# Variants of a minibinder against ribosome-binding factor A

The target was ribosome-binding factor A from unclassified Chloroflexota.

Target sequence: MGYKRADRVNALLQRELGTLISEELRDPRIAFTTVTSVEITDDLRSARVYVSVLGDEDAATKTMAALEDAKPYLRHELGSRTDLRFVPELTFVPDRSAERAVRVSRLLREAREREER

Starting binder: EREERYRRGQVRMQALYFEWRGLKKAGDPAAEEVKEKLRQLAAEMMKKFPENAEQFKKIEAALAE

Folding the sequences together gives this model.
């Protein structure tokens, strides 16, 4: 029962933060950024926001710094756009799982091709 | 449902981007085909989710690197 509420809040935050980051933040440091998931705590006071940045390491570093600087703005906008009783504290966490999965798949394919020779 | 389709499209764009970057780094000519698939997907996403179009436009900057 409690899991349904957290799932709904996670989905709401993912959608609203995704929109805010893509449409409202005009900071040139922000590269193409996807909010891949949100994990809110049971008390709804803290949320880990997983973000994937498309670009090199410099672009990723600059994007994460810009998101950290924007936290007060993002929390303010969440308060105006949602009916949450508490706007959670936000922690932005880099999500590199897609990059790792693609790199691992490529390495395995190359190793298999060497064996076939 | 719509949010799930949005997330699936974003996951696919991430996979294509990192595949392209690996192929480009290796000098593999297949990189061009993957780059075009990513551009086509981004265009499809902008059509399906016009409220997020500005985000998808940034893919060209990522591909220029």
């Amino acid at each position: 029962m409690g899991y349904k509420r957290a799932d709904r809040v996670n989905a709401l935050l993912q959608r609203e933060l995704g929109t805010l980051i893509s449409e409202e933040l005009r900071d040139p440091r922000i590269a193409f950024t996807t909010v891949t998931s949100v994990e809110i705590t049971d008390d709804l006071r803290s949320a880990r926001v997983y973000v994937s940045v498309l670009g090199d390491e410099d672009a990723a570093t600059k994007t994460m710094a810009a998101l950290e600087d924007a936290k007060p703005y993002l929390r303010h906008e969440l308060g105006s756009r949602t009916d949450l009783r508490f706007v959670p504290e936000l922690t932005f966490v880099p999500d590199r799982s897609a990059e790792r999965a693609v790199r691992v798949s490529r390495l395995l394919r190359e190793a298999r091709e060497r064996e076939e020779r | 449902e719509r949010e799930e389709r949005y997330r699936r499209g974003q996951v696919r764009m991430q996979a294509l981007y990192f595949e392209w970057r690996g192929l480009k780094k290796a000098g593999d000519p297949a990189a061009e085909e993957v780059k075009e698939k990513l551009r086509q997907l981004a265009a499809e996403m902008m059509k399906k989710f016009p409220e997020n179009a500005e985000q998808f436009k940034k893919i060209e900057a990522a591909l220029a690197e």

All structures and effects on binding reported here were computed, not measured in experiments.

## Helix 3 and the edges of the interface

The Lys58Tyr variant was dropped, as it was predicted to bind worse than the starting design. In binder helix 3, Lys58 had hydrogen-bonded to the backbone of target Ile30 and lain against target Ala31 and Phe32. The variant could not be placed reliably, but a rigid ring probably could not follow this target loop as the flexible lysine had.

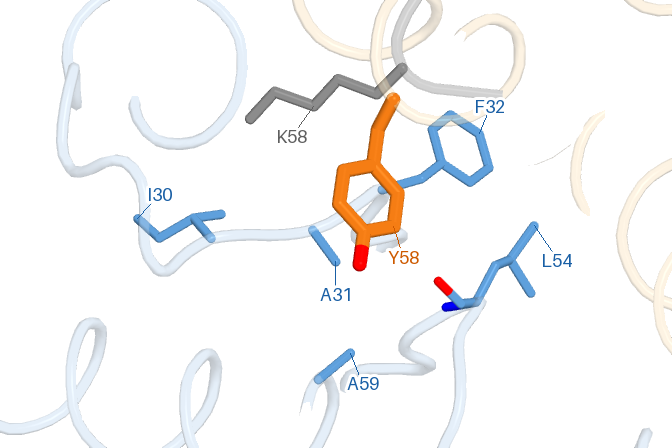
Lys58Tyr is laid onto the earlier design's pose, with the old side chain gray, the new one orange and target residues, including Ile30, Ala31 and Phe32, blue. Dashes in these pictures mark polar contacts in a single prediction; the text goes by what most predictions agree on, which may be fewer bonds.

The Gln55Ser variant showed essentially unchanged predicted binding and was not kept. Gln55, in binder helix 3, had rested on target Ser22 and Phe32 and hydrogen-bonded to the backbone of target Thr33. The shorter serine only grazed Ser22 and Phe32. New packing of binder Asn52 against target Glu23, and of binder Ile59 against target Phe32, may have compensated.

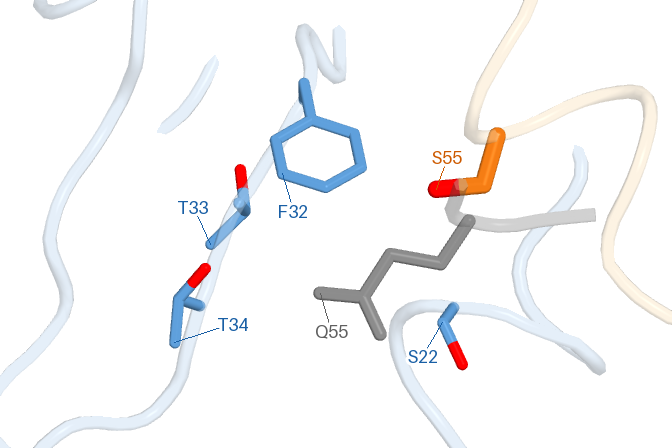
Gln55Ser is shown with target Ser22, Phe32, Thr33 and Thr34.

Checked in silico, Ala26Lys looked neutral, and the starting design remained the current lead. The alanine, in binder helix 1, had brushed target Arg106. Lysine formed a salt bridge with target Glu110 but brought its positive charge near Arg106, so attraction and repulsion may have cancelled.

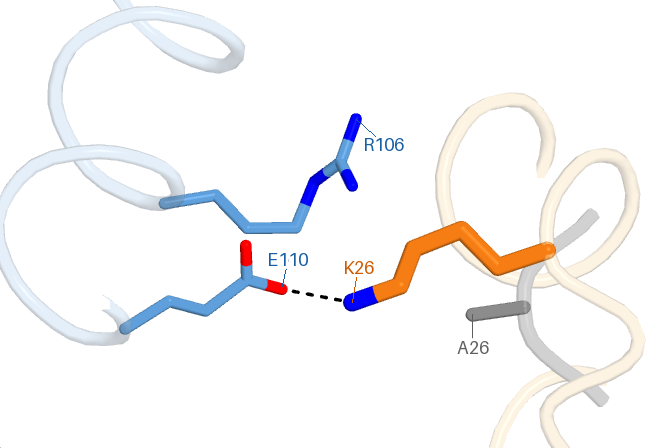
Ala26Lys is shown with target Arg106 and Glu110.

The Glu65Gln variant was kept as the current lead, being predicted to bind better. At the binder's C-terminus, Glu65 had placed a negative charge beside Asp56 in a target loop. Glutamine instead packed against Asp56 and hydrogen-bonded to its backbone. The neutral amide probably relieved repulsion while preserving the side chain's reach.

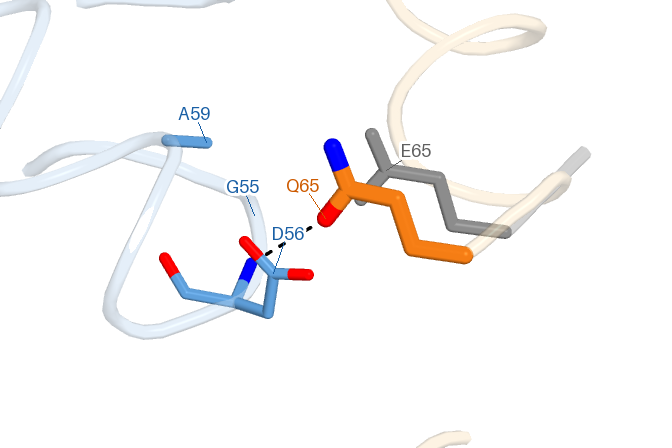
Glu65Gln is shown with target Gly55, Asp56 and Ala59.

## Positions facing the target's loops

The Phe18Arg + Gln65Asp variant showed far poorer predicted binding than the current lead and was discarded. Phe18, in binder helix 1, had nestled between the target's loop residue Leu54 and its helical residues Ala98, Glu99 and Val102, while binder Gln65 had engaged target Asp56. No reliable complex emerged. A charge in the largely nonpolar patch and renewed repulsion from Asp56 were both plausible causes, which this trial could not separate.

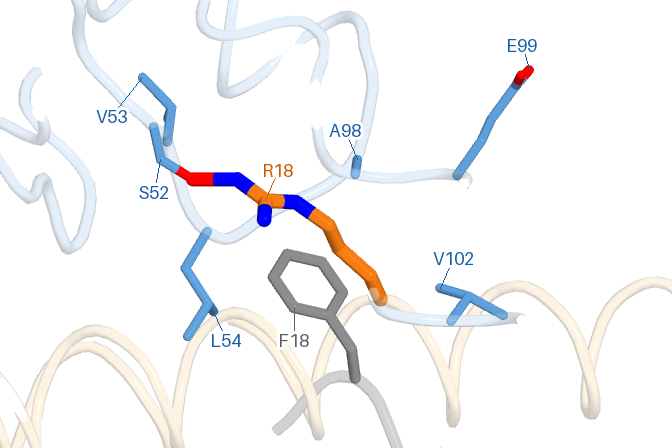
Phe18Arg is shown with target residues including Leu54, Ala98, Glu99 and Val102.

Tested computationally, Phe18Asn looked like a large downgrade and was rejected. Its placement on the target was uncertain. A small polar amide presumably could not replace the broad nonpolar surface that the ring had offered to target Leu54, Ala98 and Val102.

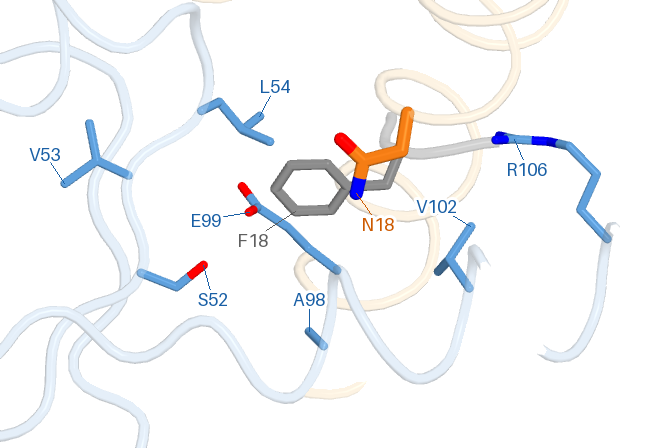
Phe18Asn is shown with target residues including Leu54, Ala98, Val102 and Arg106.

The Tyr17Ala variant was dropped, with far worse binding predicted. Tyr17, in binder helix 1, had covered target Leu54 and Gly55 and hydrogen-bonded to the Gly55 backbone. The variant gave no trustworthy arrangement, but a methyl group would be expected to supply neither that coverage nor the hydrogen bond.

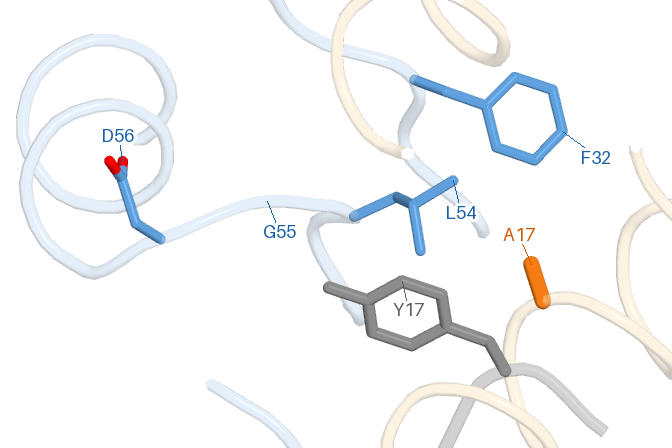
Tyr17Ala is shown with target Phe32, Leu54, Gly55 and Asp56.

The Arg21Lys variant showed about the same computed binding and was not adopted. In helix 1 of the current lead, Arg21 hydrogen-bonded to the backbone of target Gly55. Lysine preserved that bond and the positive charge, and its salt bridge with target Glu99 brought no evident benefit.

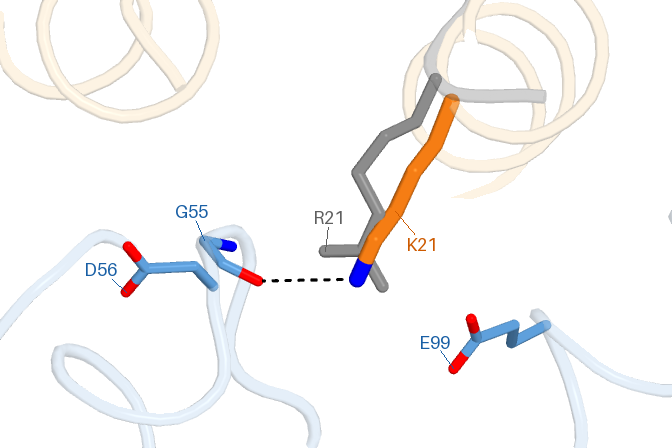
Arg21Lys is shown with target Gly55, Asp56 and Glu99.

Checked in silico, Lys58Ala looked like a large step down and was set aside. Alanine was too short to reproduce the lysine's backbone hydrogen bond to target Ile30 or its packing along target Ala31 and Phe32, and no dependable binding mode was found. Together with the tyrosine result, this suggested a need for a long, flexible hydrogen-bond donor.

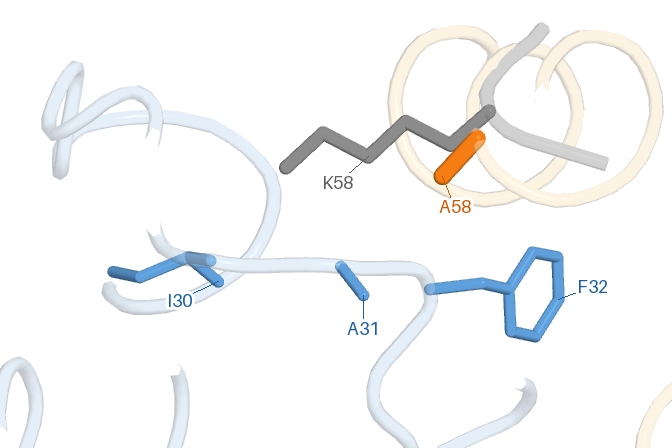
Lys58Ala is laid onto the earlier design's pose beside target Ile30, Ala31 and Phe32.

The Phe18Pro variant was discarded, being predicted to bind far worse. It removed the ring that had joined target Leu54 to the target helix around Val102, and the complex could not be modelled with confidence. Proline, lacking a backbone amide hydrogen, may also have distorted binder helix 1.

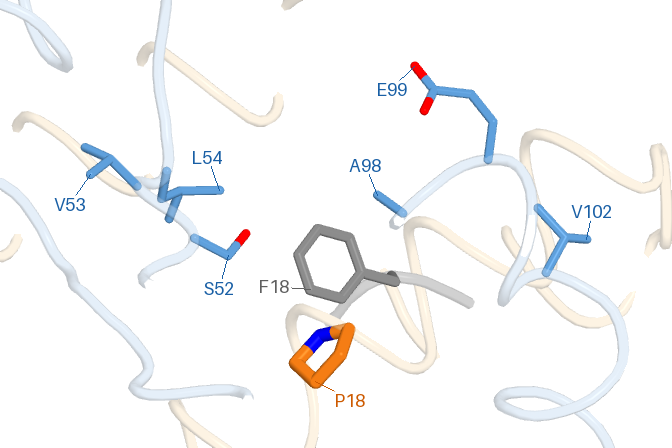
Phe18Pro is shown with target residues including Leu54, Ala98, Glu99 and Val102.

## The faces of helices 1 and 3

The Glu3Phe + Ala15Phe variant showed far better predicted binding and became the current lead. Both edits lay in binder helix 1. Phe3 gave up the glutamate's salt bridge with target Arg15 but still packed against that residue, and also against target Gln14. Where Ala15 had only skimmed target Val102, Phe15 sat against Ala98, Ala101 and Val102 on a target helix. Added nonpolar burial probably helped, although neither edit could be credited alone.

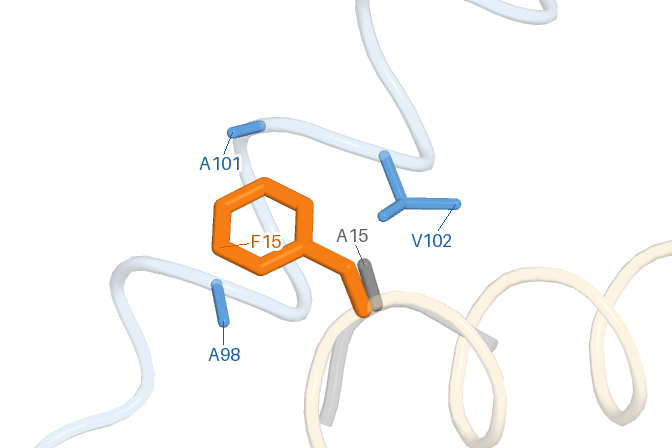
Ala15Phe is shown with target Ala98, Ala101 and Val102.

Assessed computationally, Arg7Phe looked neutral and was not retained. Arg7, in binder helix 1, had scarcely reached target Gln14, whereas phenylalanine lay on Thr34 and Thr36 of a target strand. Changes elsewhere may have offset this packing, including loss of the salt bridge from binder Glu54 to target Arg26 and the approach of binder Glu51 to the like-charged target Glu23.

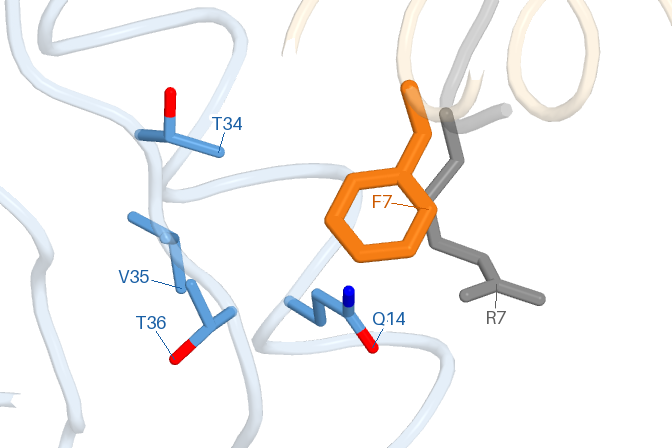
Arg7Phe is shown with target Gln14, Thr34, Val35 and Thr36.

The Ile59Ser variant was dropped for weaker predicted binding. Ile59, in binder helix 3, had leaned on target Phe32, but serine made no persistent contact. Loss of nonpolar cover for that ring was a likely cause. Binder Tyr17 also lost its hydrogen bond to target Gly55, and new contacts from binder Gln10 and Gln14 apparently did not compensate.

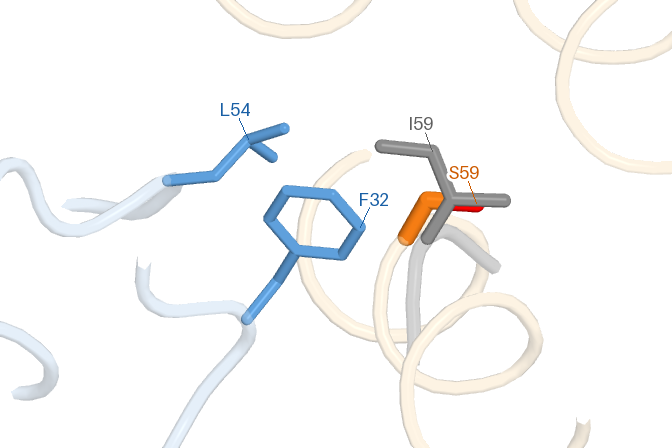
Ile59Ser is shown with target Phe32 and Leu54.

The Phe18Lys variant showed poorer modelled binding and was rejected. Lysine packed against target Glu99 and formed a salt bridge with it, but lacked the ring's contacts with target Leu54, Ala98 and Val102. Binder Arg21 meanwhile lost the salt bridge it had with Glu99 in the current lead. As with the other replacements here, the missing aromatic surface probably mattered.

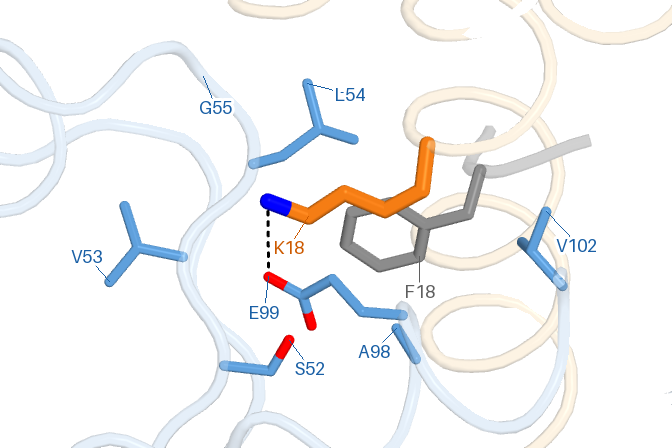
Phe18Lys is shown with target residues including Leu54, Ala98, Glu99 and Val102.

Checked in silico, Ala53Tyr looked like a downgrade and was left out. The alanine, in binder helix 3, had made marginal contact with target Glu23, and tyrosine found no stable partner. Elsewhere, binder Phe18 parted from target Leu54 and binder Glu54 lost its bonds to target Glu23 and Arg26. Contacts at the edited position did not explain the decline.

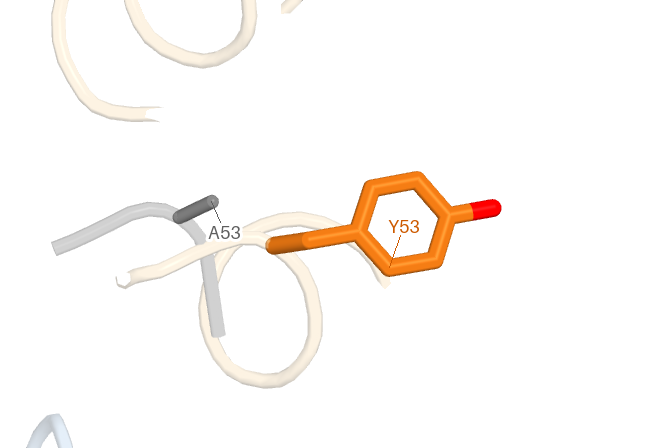
Ala53Tyr is shown with no target residue near enough to be drawn.

The Phe56Leu variant was kept as the current lead, with far better binding predicted. Phe56, in binder helix 3, had packed against target Phe32, which leucine touched only lightly. Binder Gln10, however, gained packing on Phe32 and a hydrogen bond to the backbone of target Thr33. The smaller side chain may have eased crowding, but the same Gln10 contacts had appeared in poorer variants, so they did not by themselves explain the gain.

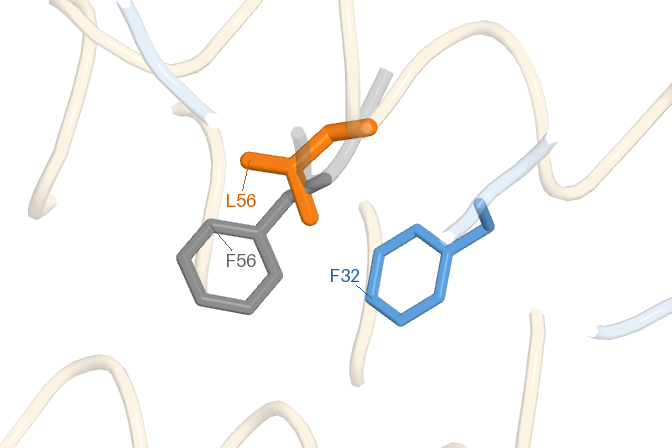
Phe56Leu is shown with target Phe32.

## The N-terminus and charged positions on the helices

The Glu1Tyr variant showed essentially unchanged predicted binding and was not carried forward. Neither side chain held a lasting contact from the binder's N-terminal loop, so the ring probably had nothing to bury against. Nearby, binder Phe3 exchanged packing on target Gln14 for packing on target Thr19.

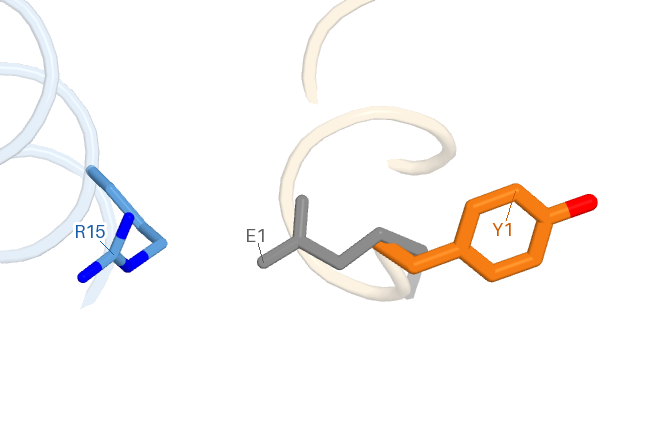
Glu1Tyr is shown with target Arg15.

Evaluated in silico, Glu54Tyr looked level with the current lead, which stayed in place. Glu54, in binder helix 3, already rested against the target's loop residue Arg26. Tyrosine preserved that contact and added a hydrogen bond to the Arg26 backbone, but binder Lys58 lost its packing on target Ile30, possibly evening the balance.

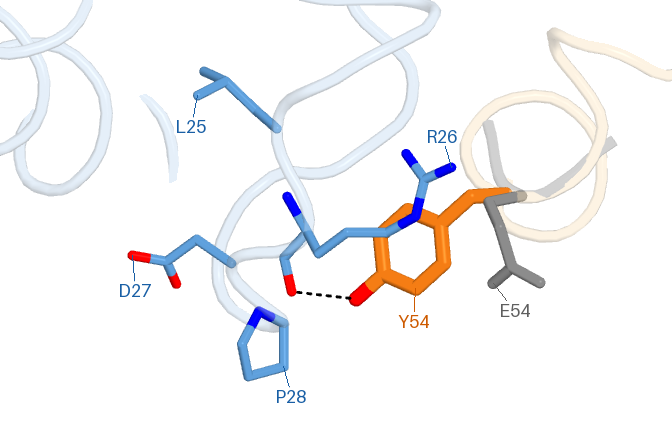
Glu54Tyr is shown with target Leu25, Arg26, Asp27 and Pro28.

The Arg21Asn variant brought neither gain nor loss in predicted binding and was not kept. The short asparagine made no lasting contact, forfeiting the arginine's hydrogen bond to the target Gly55 backbone and its salt bridge with target Glu99. As with lysine, the result suggested that polar contacts here contributed little, perhaps because water competed for them.

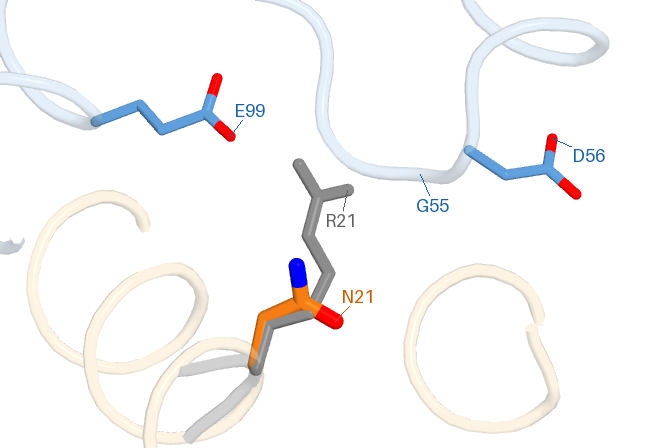
Arg21Asn is shown with target Gly55, Asp56 and Glu99.

## The whole interface

The best design overall carried Glu3Phe + Ala15Phe + Phe56Leu + Glu65Gln. It was predicted to bind far better than the starting design, and its interface was modelled with confidence.

Final binder: ERFERYRRGQVRMQFLYFEWRGLKKAGDPAAEEVKEKLRQLAAEMMKKFPENAEQLKKIEAALAQ

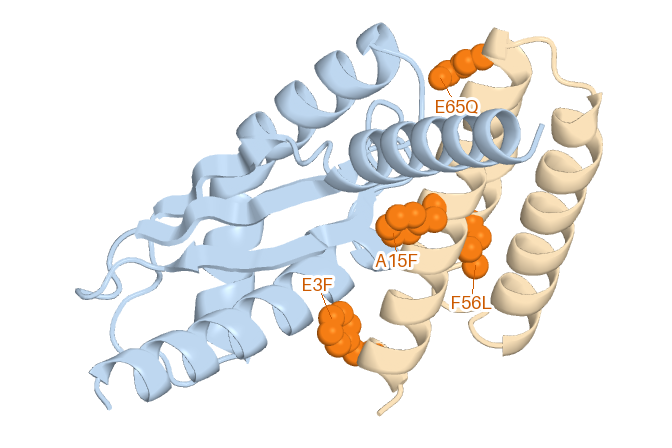
The final complex is shown with the target pale blue, the binder pale orange and the side chains that differ from the start as orange spheres.

On binder helix 1, the predictions favored aromatic side chains: Tyr17 to cover target Leu54 and hydrogen-bond to target Gly55, and Phe18 to span target Leu54, Ala98 and Val102. Binder Phe3, against target Gln14 and Arg15, and binder Phe15, against target Ala98 and Val102, were favored as a pair. Around target Phe32, the preferred binder residues were a long, flexible donor at Lys58, a nonpolar side chain at Ile59, and leucine over the bulkier phenylalanine at position 56. Opposite target Asp56, a neutral amide was preferred at binder position 65.

The predictions argued against charged residues, a small amide or proline at binder position 18, shortened side chains at 17, 58 or 59, tyrosine at 53 or 58, and an acid at 65. The edits tried at binder positions 1, 7, 21, 26, 54 and 55 made little difference. Overall, the predictions favored well-fitted nonpolar packing and selected hydrogen bonds to the backbone of the target's loops over additional salt bridges.